Mutating a minibinder against an archaeal RNase P protein

The target is ribonuclease P protein component 4 from an unclassified Candidatus Micrarchaeota archaeon, part of the enzyme that trims precursor tRNAs.

Target sequence: MKRGNQPGSDEIARGRVERLLELAVETYGRDPELAGKYVARARKIAQKHRFSISSKLYCKKCGVPRIPGRTVRVRIKSQTLLYTCLSCNNVKKYSYSSKKTKG

The starting design is an 82-residue minibinder: GPENDENVEVEVFPVPAEPGEERSLDENIRDAIRWLAERSPRAAEMFRGFIRFNFGEPEVRRRVEAILRGPYRLRVRLRRRQ

The predicted pose of the binder on its target:
């Protein structure tokens, strides 16, 4: 039982996370390292409040915010989504709906 | 069938929109689906699945809309792989 987690504190925390991710995107062009720190801070807040941030919003390997065309390349093959981080070249694959390779 | 449509890949990328036309994310998605369906019904279905998976999360949708604020178009490219 966590007394620091009142009803509404999770909503405040989600707002802080959203703001930090927004700052990360706004900051990336000028200071990629600082943008990564904003992402890292958002992740710590989410962890403390026991919710997750979608992995579609940042690169788990290098921490940059995902910005289509700038930090991430998006491709679709069959029912697999491929996110390639343009900062560290890590590929994240998502399989959705059906994962069968035969129809 | 036993052989997937392994020749077909869809790439999704943003481009600046021309001034003077307001276009929501939903309108961009609809235009992309129409473009794909005219060329490959399978690619259009793949893209619909991507949309449901990727933008079915409100957090992701809001962030993409915010990132691409201002005139923004989703463009798609259809590729064939060997």
């Amino acid at each position: 039982m966590k007394r620091g987690n009142q009803p509404g504190s999770d909503e405040i925390a989600r707002g802080r996370v959203e703001r930090l991710l927004e700052l990360a995107v706004e900051t990336y062009g000028r200071d990629p390292e600082l943008a990564g720190k904003y992402v890292a801070r958002a992740r710590k807040i989410a962890q403390k409040h026991r919710f997750s941030i979608s992995s579609k919003l940042y690169c788990k390997k290098c921490g940059v915010p995902r910005i289509p065309g700038r930090t991430v390349r998006v491709r679709i093959k069959s029912q697999t989504l491929l996110y390639t981080c343009l900062s560290c070249n890590n590929v994240k694959k998502y399989s959705y709906s059906s994962k069968k390779t035969k129809g | 069938g036993p052989e997937n449509d392994e020749n077909v890949e869809v790439e999704v990328f943003p481009v600046p929109a021309e001034p003077g036309e307001e276009r929501s994310l939903d309108e961009n998605i609809r235009d992309a689906i129409r473009w794909l369906a005219e060329r490959s019904p399978r690619a259009a279905e793949m893209f619909r699945g991507f949309i449901r998976f990727n933008f079915g999360e409100p957090e992701v949708r809001r962030r993409v809309e915010a990132i691409l604020r201002g005139p923004y178009r989703l463009r798609v490219r259809l590729r064939r792989r060997q």

The target's site spans a strand from Arg73 to Lys77, neighbouring loops and strands, and a helix carrying Glu18, Glu22, Val25 and Glu26. The binder lays its first strand alongside the target's and covers the rest mainly with its third and fourth helices.

All structures and outcomes here come from computed predictions, not measurements. Each trial mutates the baseline, the best design so far, and only improvements are carried forward.

For binding to the target, R63H is predicted to be beneficial. In the binder's fourth helix, Arg63 rests against target Leu57. Histidine keeps that contact and adds a hydrogen bond to the backbone of target Arg66, which may explain the gain. Elsewhere, binder Arg69 gains a salt bridge with target Glu22, while binder Asn54 loses its hydrogen bond to target Tyr83. R63H joins the baseline.

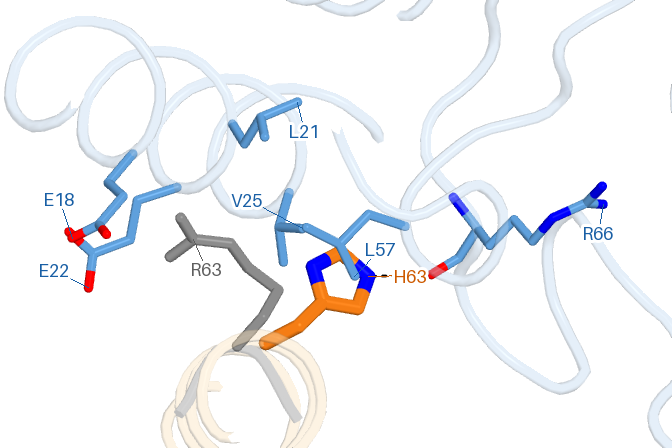
R63H near target Leu57 and Arg66, with the old side chain gray, the new one orange and target residues blue. These views use one predicted model apiece and draw its polar contacts as dashes; the discussion ignores those that don't recur across predictions.

With F50Y in place, the binder is predicted to match the baseline. Phe50, in the third helix, lies against target Ile76, Leu81 and Tyr96. Tyrosine keeps the aliphatic partners but loses Tyr96, and its hydroxyl brings no apparent benefit.

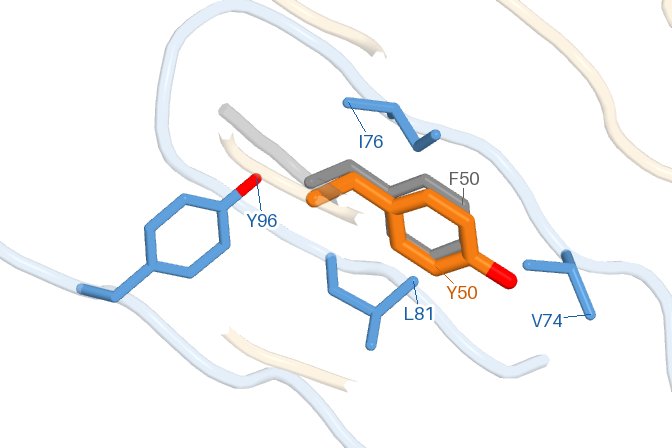
F50Y with target Val74, Ile76, Leu81 and Tyr96.

The V10P variant's modelled binding is weaker than the baseline's. Val10, in the first strand, pairs backbone to backbone with target Ile76. Proline still touches Ile76 but has no amide hydrogen to donate, and the pairing disappears, as does that of binder Val12 with target Val74. Disrupting the shared sheet is the likely cost.

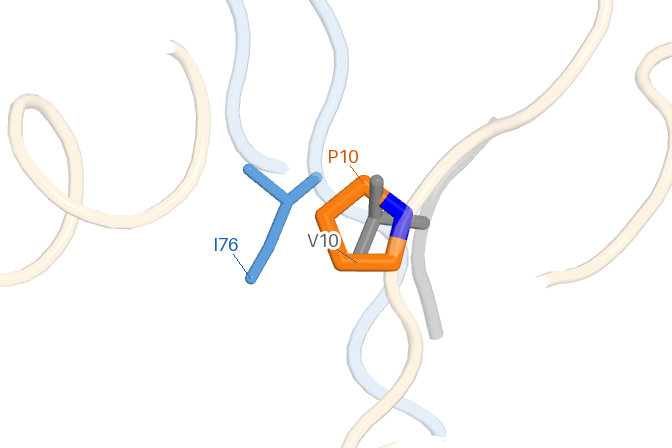
V10P beside target Ile76.

Computed scoring places H63Y level with the baseline. Like histidine, tyrosine contacts target Leu57 and bonds to the Arg66 backbone. It also reaches target Leu21, Val25 and the Leu57 backbone, without a net gain. The shared bond to Arg66 may matter more than extra surface.

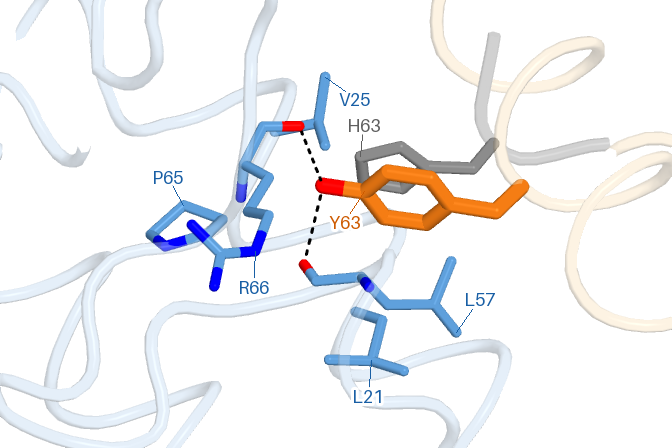
H63Y among target Leu21, Val25, Leu57 and Arg66.

With N54L, predicted binding improves greatly. Asn54, in the third helix, only grazes target Lys56, Leu81 and Tyr83. Leucine settles against Lys56, and binder Leu74 gains contact with target Pro68. Lysine's long hydrocarbon stem plausibly suits a nonpolar neighbour better than an amide lacking a steady partner. N54L is carried forward.

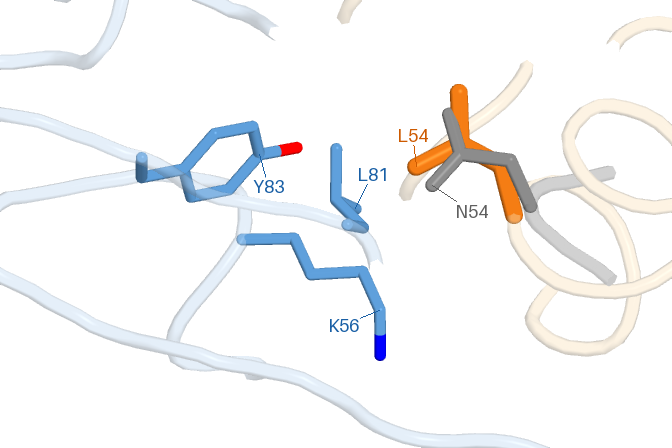
N54L with target Lys56, Leu81 and Tyr83.

The G70Q variant's affinity is estimated to be lower than the baseline's. Gly70, in the fourth helix, has no steady target contact, whereas glutamine reaches target Glu26. That added contact does not explain the loss, though the binder may need glycine's small size or backbone freedom here.

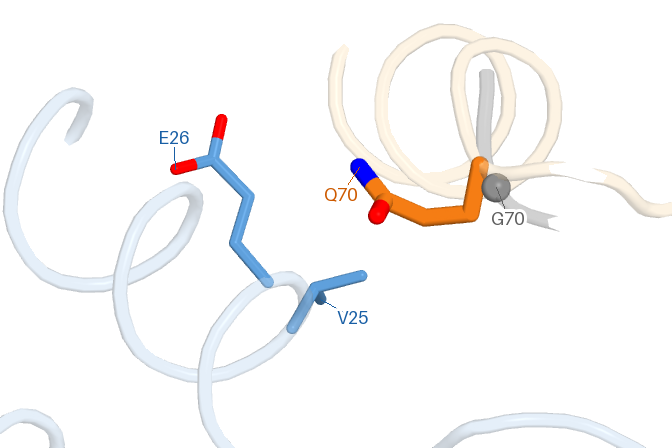
G70Q near target Val25 and Glu26.

R69I is predicted to be strongly detrimental to binding. Arg69, also in the fourth helix, forms a salt bridge with target Glu22, while isoleucine finds no steady partner. Binder Glu59 also loses its hold on target Ser54, and binder Leu74 leaves target Pro68. Replacing a flexible, positive side chain with a branched, nonpolar one may unsettle this helix beside the acidic target surface.

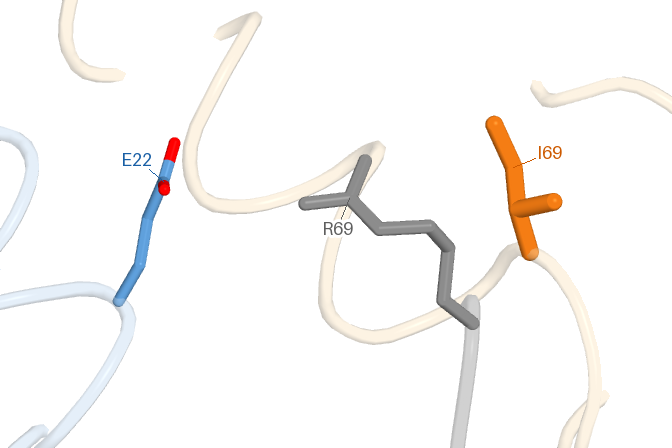
R69I near target Glu22.

With Y72H, the binder is expected to perform like the baseline. Tyr72, in the second strand, leans on target Ile67 and Arg70, whereas histidine merely brushes Arg70. These contacts appear dispensable.

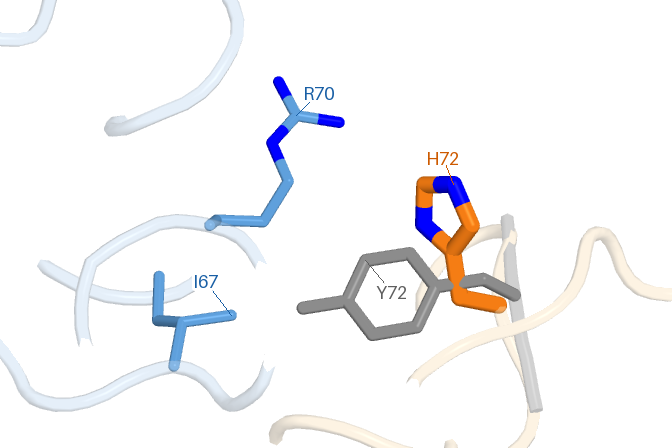
Y72H with target Ile67 and Arg70.

Modelled binding of the P14V variant is stronger than the baseline's. Pro14, in the first strand, touches target Gly69. Valine instead makes a backbone hydrogen bond with target Pro68, using the amide hydrogen that proline lacks. This probably extends the strand pairing, outweighing the renewed loss of contact between binder Leu74 and Pro68. P14V enters the baseline.

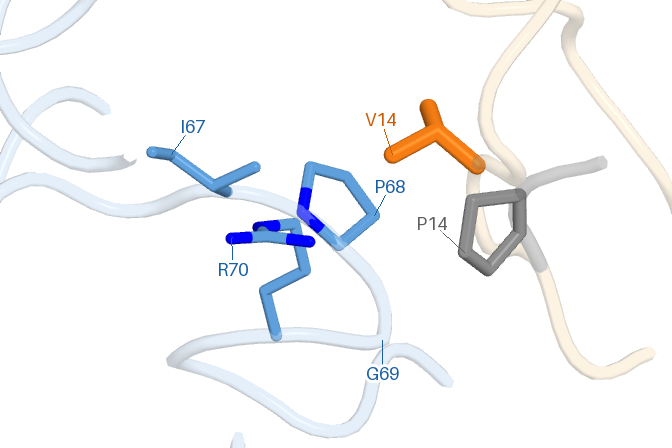
P14V beside the target loop from Ile67 to Arg70.

Scoring of the predicted complex puts R79K level with the baseline. Arg79, in the second strand, sits near the like charge of target Arg73. Lysine preserves that arrangement, so the electrostatics presumably change little.

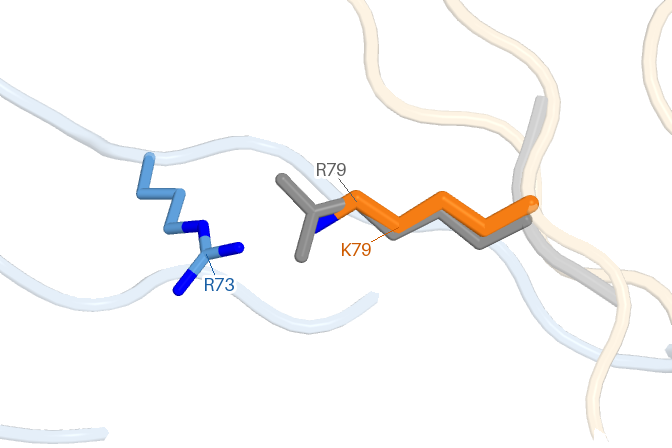
R79K near target Arg73.

With R69K, predicted binding holds. In this baseline, binder Arg69 only skims target Glu22 and Glu26, and lysine has no steady contact. Since lysine is tolerated and isoleucine is not, a flexible, positive side chain seems to matter more than a fixed salt bridge.

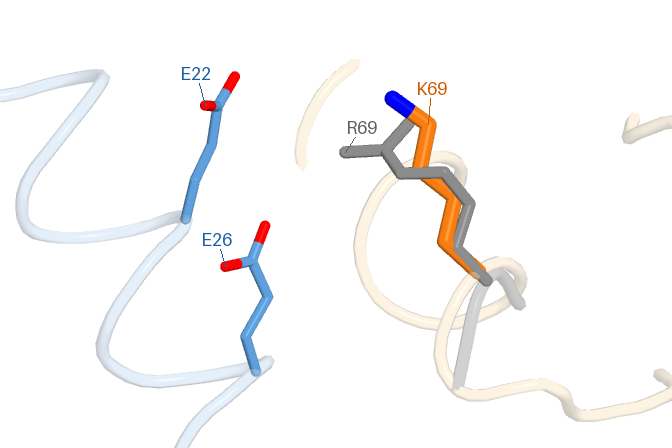
R69K with target Glu22 and Glu26.

The estimated affinity of R79N is close to the baseline's. Asparagine removes the binder's positive charge near target Arg73 and makes only glancing contact with it. Any repulsion there is apparently minor.

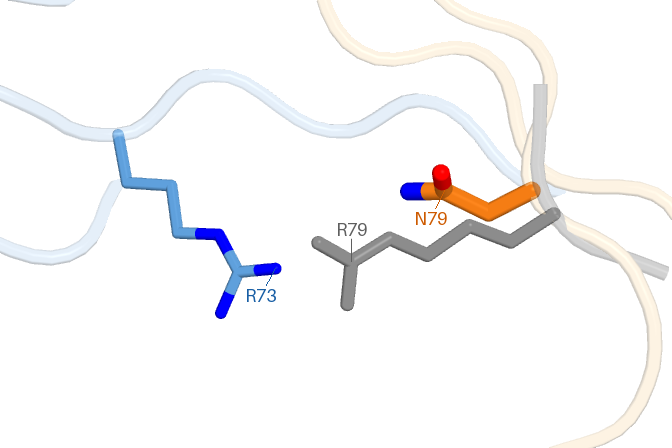
R79N near target Arg73.

For binding, F53H is predicted to be neutral. Phe53, in the third helix, nestles among target Lys56, Leu81, Tyr94 and Tyr96. Histidine retains Lys56 and Tyr96 and adds a hydrogen bond to Lys56, perhaps offsetting the lost hydrophobic contact.

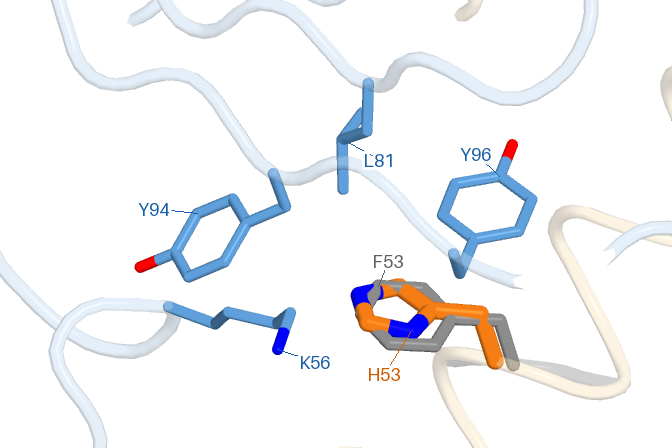
F53H among target Lys56, Leu81, Tyr94 and Tyr96.

Carrying V8Y, the binder is expected to match the baseline. Position 8 lies in the loop before the first strand, where valine and tyrosine alike hardly reach target Ile76 and Lys77. The larger ring seems to find nothing to grip.

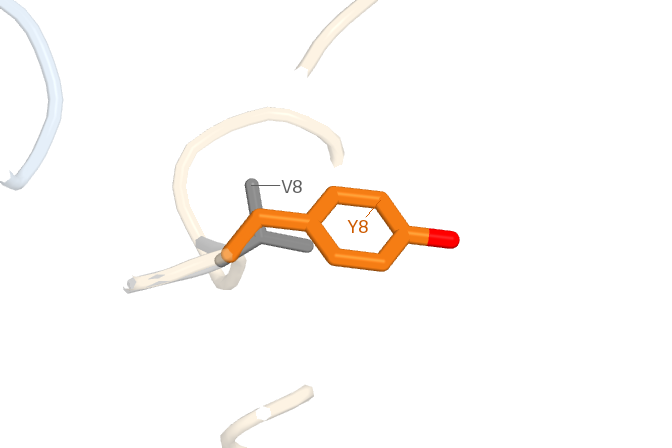
V8Y, with no target residue close enough to be drawn.

The E9R variant's computed binding is on par with the baseline's. Glu9, in the first strand, lies against target Arg75. Arginine touches target Lys77 instead and brings positive charge near both. That looks unfavourable, and the contacts do not explain why it is tolerated.

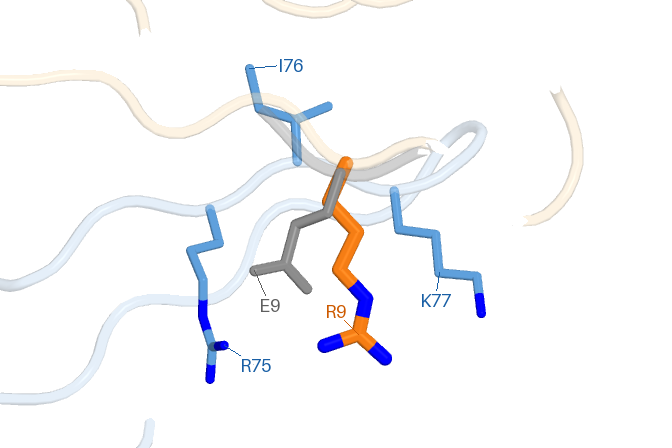
E9R with target Arg75, Ile76 and Lys77.

Computed scoring ranks R79L alongside the baseline. Leucine removes the like charge near target Arg73 and rests on target Arg75, while binder Glu11 switches its salt bridge from Arg73 to Arg75. Position 79 appears indifferent to these changes in chemistry.

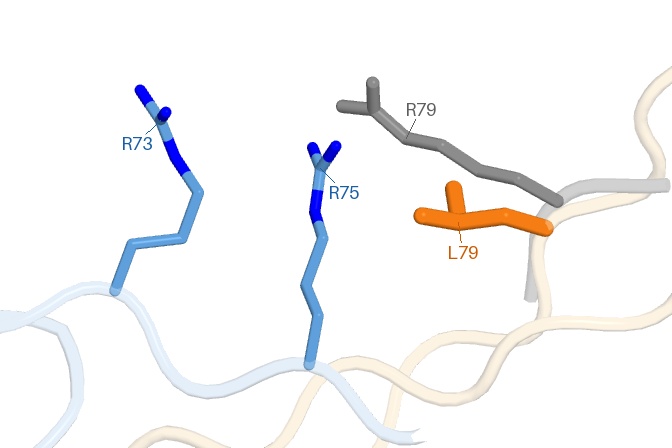
R79L with target Arg73 and Arg75.

With V64Y, modelled binding stays about the same. Val64, in the fourth helix, makes no steady target contact. Tyrosine reaches target Pro68, and binder Glu11 again trades target Arg73 for Arg75. The added ring contact evidently contributes little overall.

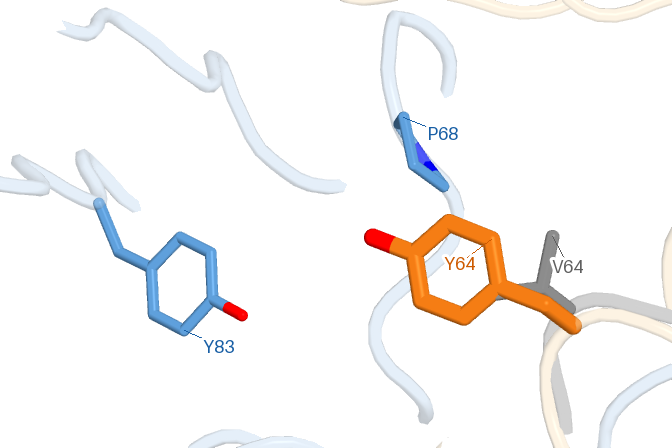
V64Y near target Pro68 and Tyr83.

Affinity for the Y72L variant is estimated to be near the baseline's. Binder Tyr72 now both touches and hydrogen-bonds to target Arg70. Leucine keeps the contact without the bond, again suggesting that tyrosine is optional.

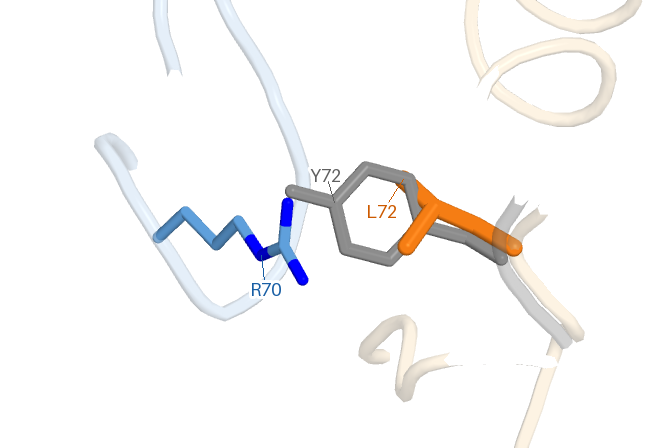
Y72L beside target Arg70.

The best design overall is P14V/N54L/R63H, predicted to bind far better than the start: GPENDENVEVEVFVVPAEPGEERSLDENIRDAIRWLAERSPRAAEMFRGFIRFLFGEPEVRRHVEAILRGPYRLRVRLRRRQ

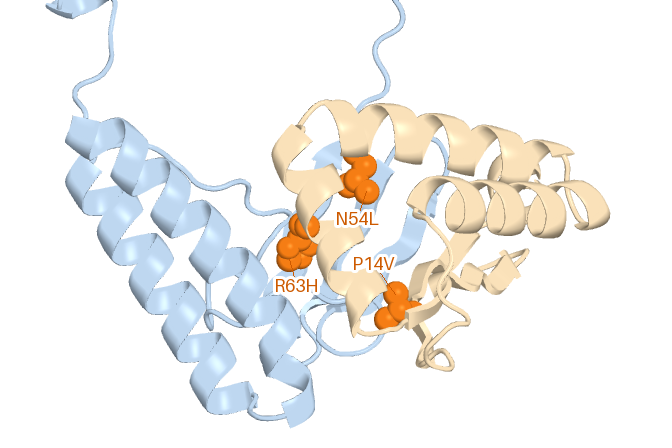
The final complex, with the target pale blue, the binder pale orange and side chains that differ from the start as orange spheres.

The predictions favor a binder whose first strand pairs with the target's backbone: Val10 with target Ile76, Val12 with target Val74, and Val14 with target Pro68. Proline is best avoided at binder positions 10 and 14.

In the third helix, they favor leucine at 54 against target Lys56. Binder Met46 and Phe50 cover the surface around target Ile76, and Phe53 meets target Leu81, Tyr94 and Tyr96, with tyrosine tolerated at 50 and histidine at 53. Binder Glu57 and Arg62 make salt bridges to target Lys56 and Glu18, though their importance is untested.

In the fourth helix, the predictions favor histidine or tyrosine at 63, bonding to the target's Arg66 backbone, arginine or lysine over isoleucine at 69, and glycine over glutamine at 70. Binder positions 8, 9, 64, 72 and 79 accept the substitutions tried, without predicted gain.